The binder covers a patch of strands and adjoining loops on the Gp37 protein from Oxalobacteraceae, where hydrophobic side chains lie among polar and charged ones. It is an 82-residue minibinder that meets this surface with its second and third helices. All structures and outcomes here are computed predictions, untested by experiment.

The target sequence, possibly one domain of the protein, is: MNSAQFGLVGALAELLQAEPALADGRVYRSRARAIGVDMPRAVVVRIERSTSTLADVIGGPTTWASLIHIECYARASGAAPDAEADALVVSVFDRLATSPTLGGAAMSVEPLAGDTLGWDVDELDSKLACITAKFVVMHQTTGRTLT

The starting binder, which is the first baseline, is: MSEEERLKEEVLEMRRKVAEEPEKQYEEARERFMEAHERYEEARRRGASREELRALAEADNAYLELWAEVFRKRREAERRRQ

Co-folded model of the target and the binder:
């Protein structure tokens, strides 16, 4: 049995893996290992935190605001990896626009205003670039459960 | 008045508005969260003190909770009108 938060991350990963898959299908829901030299592109979907409010009526749904990061990694041998990461994050936004409710997993998906995109410039590997896109997702669970 | 005290007072004022007229607070609650989160992230990036980061994180969390509450109450009111 999986929480709504786990299902939300799964729905995002499935959307990004749908044909044609972003990053050649290298879409992960947790970064269990470093991005290797054999991975020219990768996307990591992370939940940063999730905050809830309860319905006024007993048995009514719990509403969640989940802060999501979508990390877009690109590695290029001899090329500008920042351009590859840029193209990937553009594709992520285009893909999200096609599924604003993530097949029912979300009630809304909003880009984080002001700090929407973050570039990682503190890297030990000059051929690896990362652009992180940030979103708030509103969603609900049945009663006072995680499902 | 210290920055921490000012942040806490702003959150309390928003809580009062949400308690009194929740359906009217959607855009303000959203904007307050967006501003609070940006400030927290900027402070994190520049390596702000533990005390400053704690105060900003508390406001960030409080505003996200308030936005979710107003989102819920607005959706409930819409359903009642249908």
């Amino acid at each position: 049995m999986n929480s709504a938060q786990f299902g939300l991350v799964g729905a995002l990963a499935e959307l990004l893996q749908a044909e044609p898959a972003l990053a050649d299908g290298r879409v992960y829901r947790s970064r269990a290992r470093a991005i290797g030299v054999d991975m020219p592109r990768a996307v990591v979907v992370r939940i940063e935190r999730s905050t809830s409010t309860l319905a006024d009526v007993i048995g009514g749904p719990t509403t969640w605001a989940s802060l999501i990061h979508i990390e877009c990694y690109a590695r290029a041998s001899g090329a500008a990896p920042d351009a590859e990461a840029d193209a990937l994050v553009v594709s992520v936004f285009d893909r999200l626009a096609t599924s604003p409710t993530l097949g029912g997993a979300a009630m809304s998906v909003e880009p984080l205003a002001g700090d929407t995109l973050g570039w990682d410039v503190d890297e030990l590997d000059s051929k690896l670039a990362c652009i992180t896109a940030k979103f708030v997702v509103m969603h609900q669970t049945t009663g006072r459960t995680l499902t | 008045m210290s920055e921490e005290e000012r942040l806490k007072e702003e959150v309390l004022e928003m809580r009062r508005k949400v308690a009194e007229e929740p359906e009217k607070q959607y855009e303000e609650a959203r904007e307050r969260f967006m501003e609070a989160h940006e400030r927290y992230e900027e402070a994190r990036r520049r390596g702000a003190s533990r005390e400053e980061l704690r105060a900003l994180a508390e406001a960030d969390n409080a505003y996200l909770e308030l936005w979710a509450e107003v989102f819920r109450k607005r959706r409930e009111a819409e359903r009642r009108r249908q």

Substitutions are always in the binder, and each variant is built on and compared with the baseline, the best design so far.

Should I expect Asp60 to Leu and Phe71 to Arg to boost binding? Asp60 forms a salt bridge with target Arg49, and Phe71 rests on target Met107, Ser108 and Met138. No, expect a steep predicted decline. No reliable pose emerges, perhaps because one substitution removes a charge pair and the other puts charge against methionines.

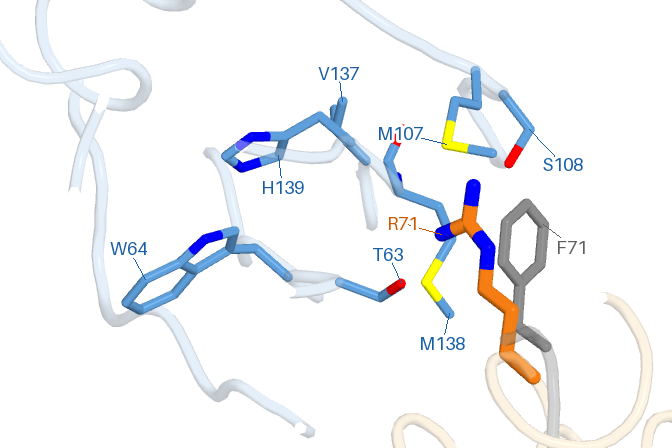
Phe71 to Arg, overlaid on the baseline pose near target Met107 and Met138, with the old side chain gray, the new one orange and target residues blue. Each close-up shows one of several predicted models, with close polar atoms joined by dashes; the text goes by what most predictions agree on, which may be fewer bonds.

How do Tyr26 to Trp and Phe71 to Tyr alter recognition? Tyr26 hydrogen-bonds to target Glu110, while Phe71 lies on the methionines. Predicted recognition worsens greatly. The binder's placement becomes uncertain, so contacts cannot explain the loss.

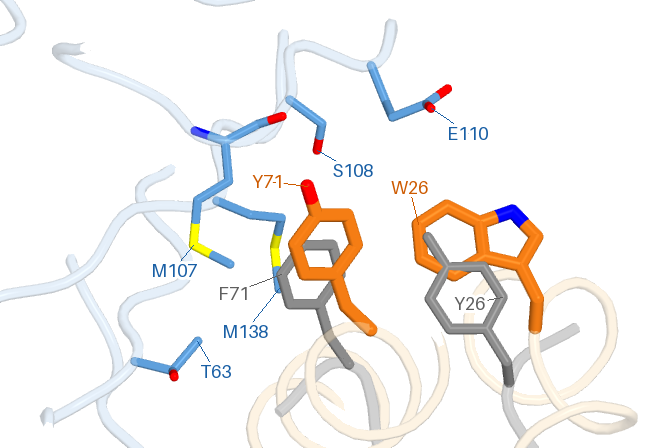
Phe71 to Tyr and Tyr26 to Trp, with target Met107, Glu110 and Met138.

Do Asp60 to Lys and Phe71 to Tyr improve recognition? The original residues meet target Arg49 and the methionines, respectively. No, modelled recognition worsens, with no dependable pose. Lysine could repel Arg49, and tyrosine's hydroxyl may suit the methionines poorly.

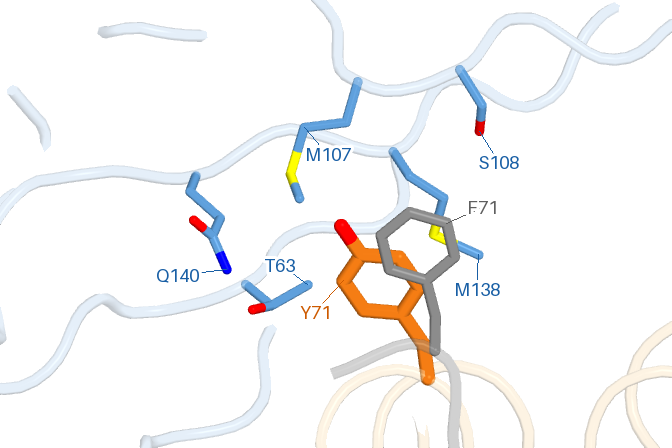
Phe71 to Tyr, overlaid on the baseline pose near target Met107 and Met138.

If Glu41 to Tyr and Trp67 to Met are introduced, what happens to binding? Glu41 sits near the like-charged target Asp115, and Trp67 spans target Glu110, Val136 and Met138. Predicted binding decreases sharply. The pose is unresolved, but losing the broad tryptophan ring plausibly outweighs any relief from repulsion.

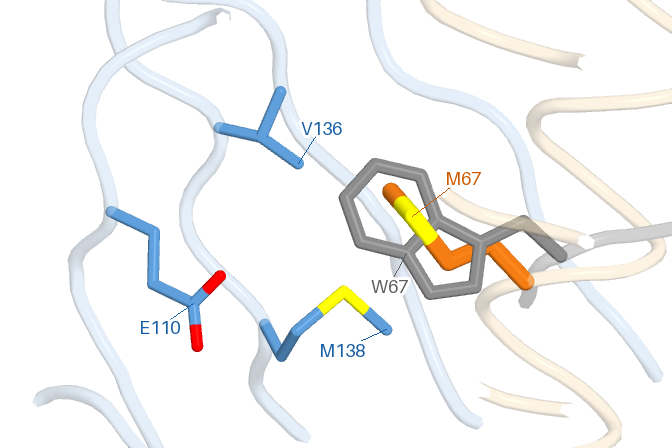
Trp67 to Met, with target Glu110, Val136 and Met138.

Would Arg45 to Asn and Leu64 to Met strengthen the grip? Arg45 pairs with target Asp115, and Leu64 nestles against target Thr51 and Ala65. No, the predicted grip weakens, and no convincing pose forms. The missing positive charge or methionine's different shape could be responsible.

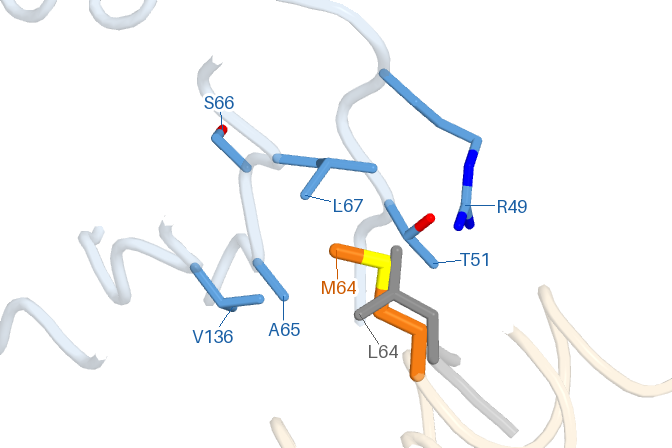
Leu64 to Met, with target Thr51, Ala65 and Leu67.

What do Glu38 to Ser and Asn61 to Gln do to binding? Glu38 grazes target Gly114, and Asn61 hydrogen-bonds to target Arg49. They strengthen predicted binding, and both enter the baseline. Ser38 makes no lasting contact, while Gln61 hydrogen-bonds to both Arg49 and target Thr51. Its extra reach may help, as may shedding an acid near the target's Asp115 loop.

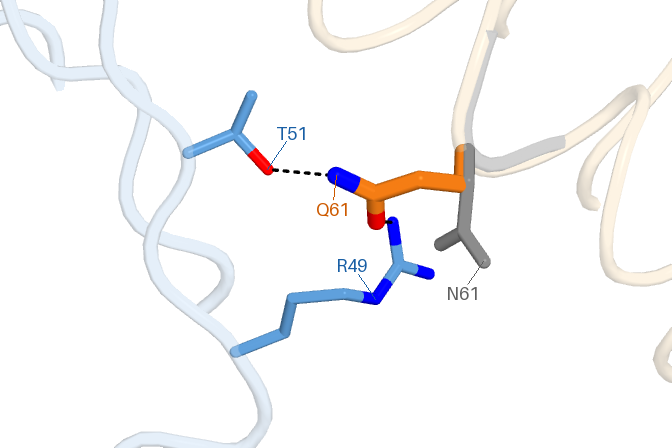
Asn61 to Gln, with target Arg49 and Thr51.

Should I expect Glu41 to Val and Arg45 to Met to boost binding? Both original residues face target Asp115, the first with like charge and the second in a salt bridge. No, expect a large computed decline. No trustworthy pose remains, and two nonpolar side chains may be poor company for an aspartate.

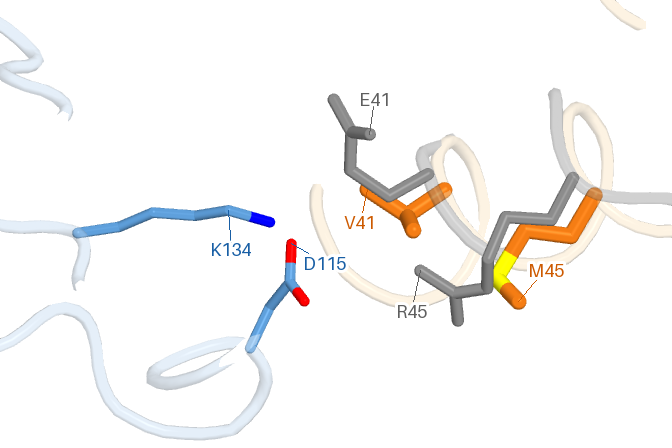
Glu41 to Val and Arg45 to Met, with target Asp115 and Lys134.

How do Arg30 to Glu and Arg72 to Gln alter recognition? Arg30 pairs with target Glu110. Arg72 pairs with target Asp56, hydrogen-bonds to target Thr53 and the Leu54 backbone, and lies against target Ala55 and Thr63. Predicted recognition becomes much worse. The binder finds no clear position, probably because two salt bridges are forfeited and Glu30 would face another acid.

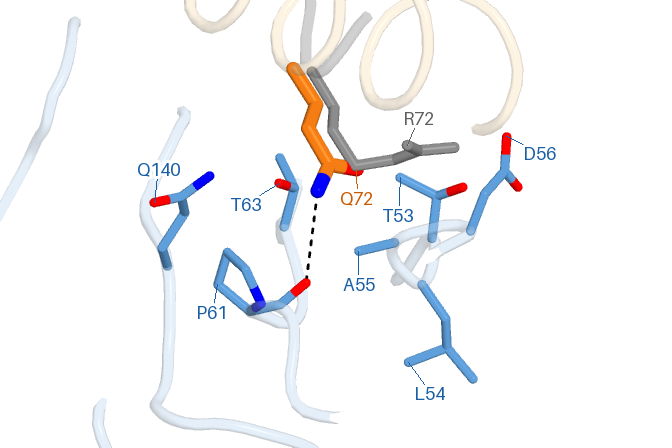
Arg72 to Gln, with target Thr53, Leu54, Asp56 and Thr63.

Do Arg45 to Met and Asp60 to Thr improve recognition? The original residues form salt bridges with target Asp115 and Arg49, respectively. No, modelled recognition worsens markedly, leaving the pose uncertain. Neither neutral replacement can supply a charge pair, which may explain the loss.

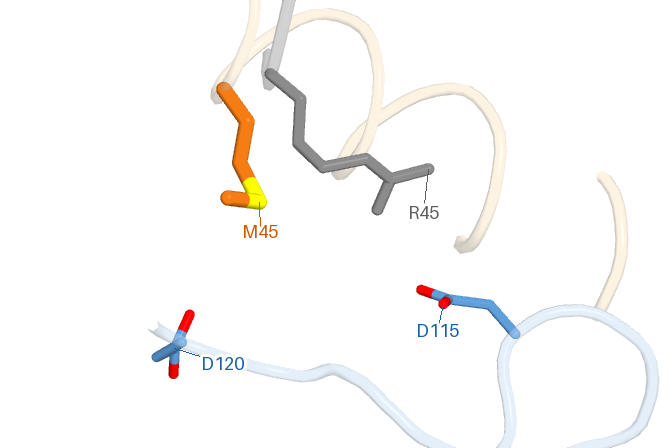
Arg45 to Met, with target Asp115 and Asp120.

With Met34 to Lys and Leu64 to Asp, what happens to binding? Met34 lies on target Leu112 and Ala113, and Leu64 on target Thr51 and Ala65. Predicted binding falls steeply, with no credible pose. Burying charges at these largely nonpolar contacts is probably costly.

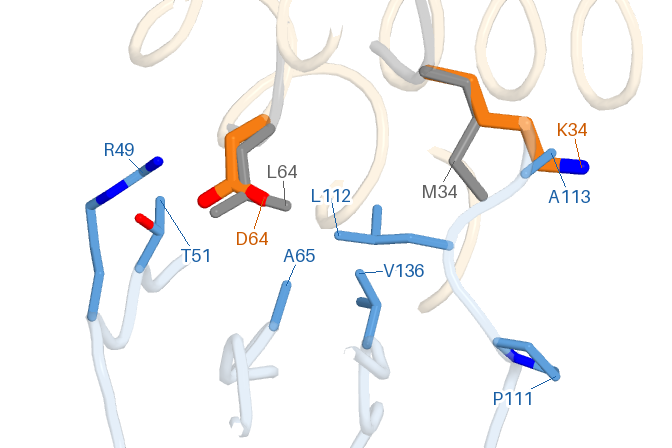
Leu64 to Asp and Met34 to Lys, overlaid on the baseline pose near target Thr51, Ala65 and Leu112.

Would Met34 to Phe and Leu64 to His strengthen the grip? Again, the original residues cover target Leu112 and Ala113, and target Thr51 and Ala65. No, the modelled grip is far weaker. Without a reliable pose the cause is unclear, though polar histidine may fit leucine's site badly.

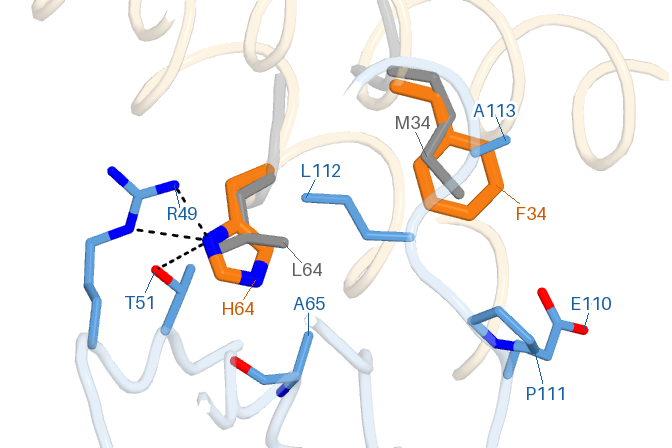
Leu64 to His and Met34 to Phe, with target Thr51, Ala65 and Leu112.

What do Leu64 to Asp, Ala68 to Phe, Phe71 to Trp and Arg72 to Phe do to binding? Leu64 meets target Thr51 and Ala65, and Ala68 brushes target Thr53, Thr63, Ala65 and Met138. Phe71 covers the target's methionines, and Arg72 holds its Asp56 loop. They greatly weaken predicted binding, and no clear pose survives. Crowding, buried charge and lost polar bonds could all contribute.

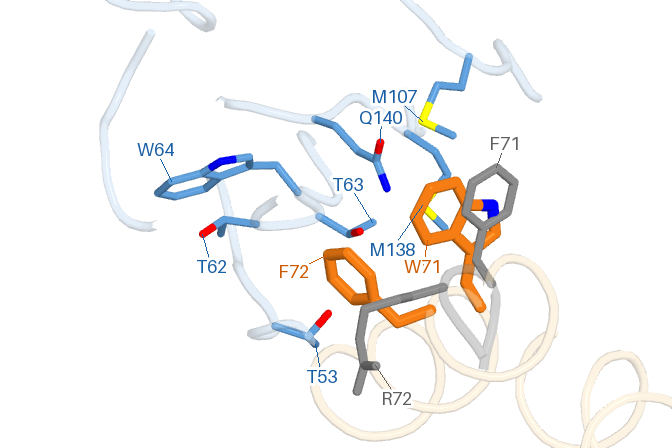
Arg72 to Phe and Phe71 to Trp, overlaid on the baseline pose near target Thr53, Met107 and Met138.

Should I expect Glu69 to Ile and Arg75 to Lys to boost binding? Glu69 only skims target Thr53, and Arg75 leans on target Met107. Yes, a boost is predicted, and both join the baseline. Ile69 now packs against Thr53, plausibly suiting its methyl group, while Lys75 keeps the Met107 contact. Binder His37, Leu64 and Trp67 also gain contacts with target Lys134, Val136 and Leu112, respectively.

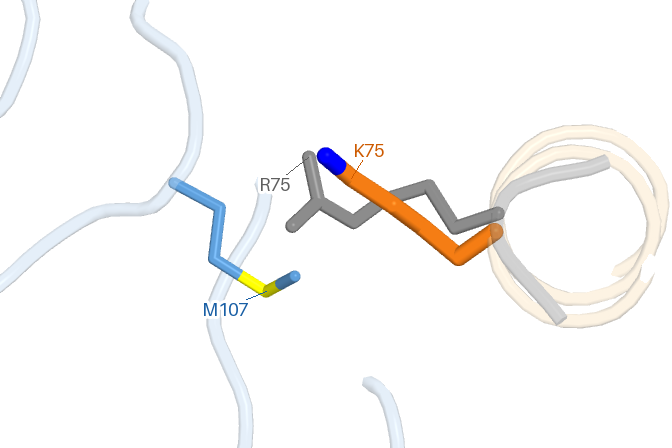
Arg75 to Lys, with target Met107.

How do Met14 to Phe, Tyr26 to Asp, Met34 to Tyr and Ala62 to Gly alter recognition? Met14 and Ala62 have no steady partner, Tyr26 hydrogen-bonds to target Glu110, and Met34 touches target Leu112. Predicted recognition improves, and all four are carried forward. Tyr34 hydrogen-bonds to target Glu110 and the Pro111 backbone while covering target Leu112 and Ala113. The other three make no steady contact, and binder His37 trades target Lys134 for Leu112. Tyr34 may take over Tyr26's role, although its contribution is not isolated.

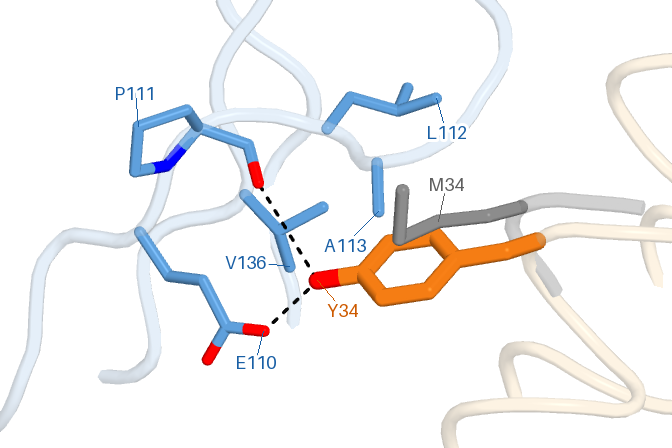
Met34 to Tyr, with target Glu110, Pro111, Leu112 and Ala113.

Do Tyr34 to Met and Arg72 to Gln improve recognition? Tyr34 bonds to target Glu110 and Pro111, and Arg72 to target Thr53, Leu54 and Asp56. No, computed recognition worsens. Met34 keeps the packing but loses both hydrogen bonds. Gln72 bonds instead to target Thr63 and the Pro61 backbone, apparently too little compensation for the combined losses.

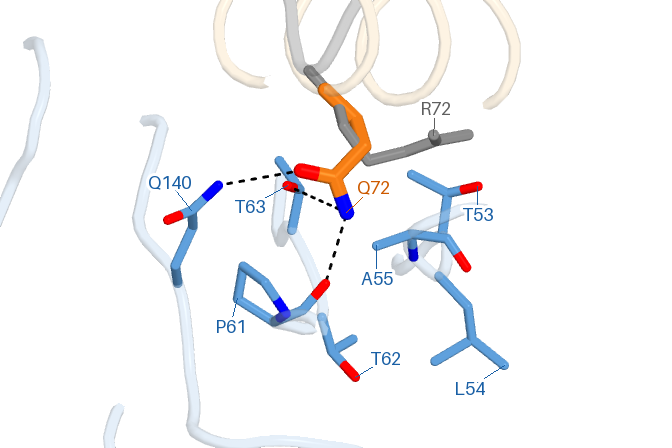
Arg72 to Gln, with target Thr53, Pro61 and Thr63.

If Glu41 to Gln and Arg72 to Leu go in, what happens to binding? Glu41 touches target Asp115 despite their like charges, and Arg72 holds the target's Asp56 loop. Predicted binding drops sharply. Gln41 keeps its contact without the repulsion, but Leu72 merely rests on target Thr53 and Ala55. Losing arginine's salt bridge and hydrogen bonds is the likelier cause.

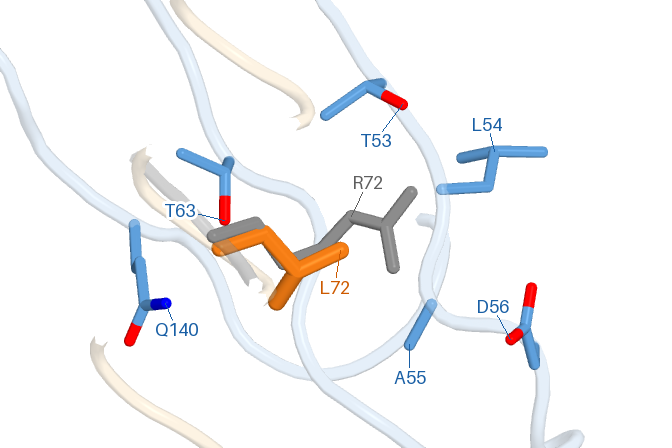
Arg72 to Leu, with target Thr53, Ala55 and Asp56.

Would Asp60 to Glu and Gln61 to Trp strengthen the grip? Asp60 pairs with target Arg49, and Gln61 hydrogen-bonds to target Arg49 and Thr51. No, the predicted grip weakens greatly. Glu60 has no steady partner, and Trp61 lies across target Arg49, Ser50 and Thr51 without hydrogen-bonding. Binder His37 gains a bond to target Asp115, but binder Arg45 loses its salt bridge there, suggesting that the bulky ring shifts the fit.

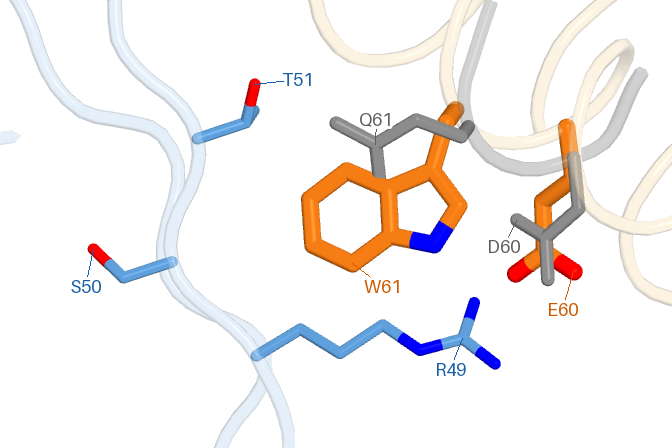
Gln61 to Trp and Asp60 to Glu, with target Arg49, Ser50 and Thr51.

The best design overall carries Phe14, Asp26, Tyr34, Ser38, Gln61, Gly62, Ile69 and Lys75. It is predicted to bind far better than the start, with a confidently modelled interface.

Its sequence is: MSEEERLKEEVLEFRRKVAEEPEKQDEEARERFYEAHSRYEEARRRGASREELRALAEADQGYLELWAIVFRKRKEAERRRQ

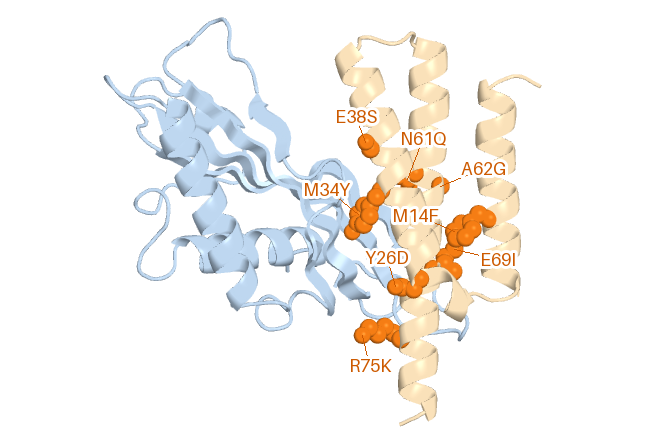
The final complex, with the target pale blue, the binder pale orange and side chains that differ from the start as orange spheres.

Because substitutions come in groups, the role of each position is an inference. The predictions favor a hydrophobic center: binder Leu64 on target Thr51, Ala65 and Leu67, Trp67 on target Val136 and Met138, Phe71 on the target's methionines, and Ile69 on target Thr53. Binder Phe33 and Tyr34 cover target Leu112, with the tyrosine also supplying hydrogen bonds.

Around this center, they favor complementary polar groups: arginines at binder positions 30, 45 and 72 for target Glu110, Asp115 and Asp56, a short acid at 60 for target Arg49, and glutamine at 61 for target Arg49 and Thr51. They argue against burying charge in the center, crowding it with larger rings, or giving up salt bridges for nonpolar packing.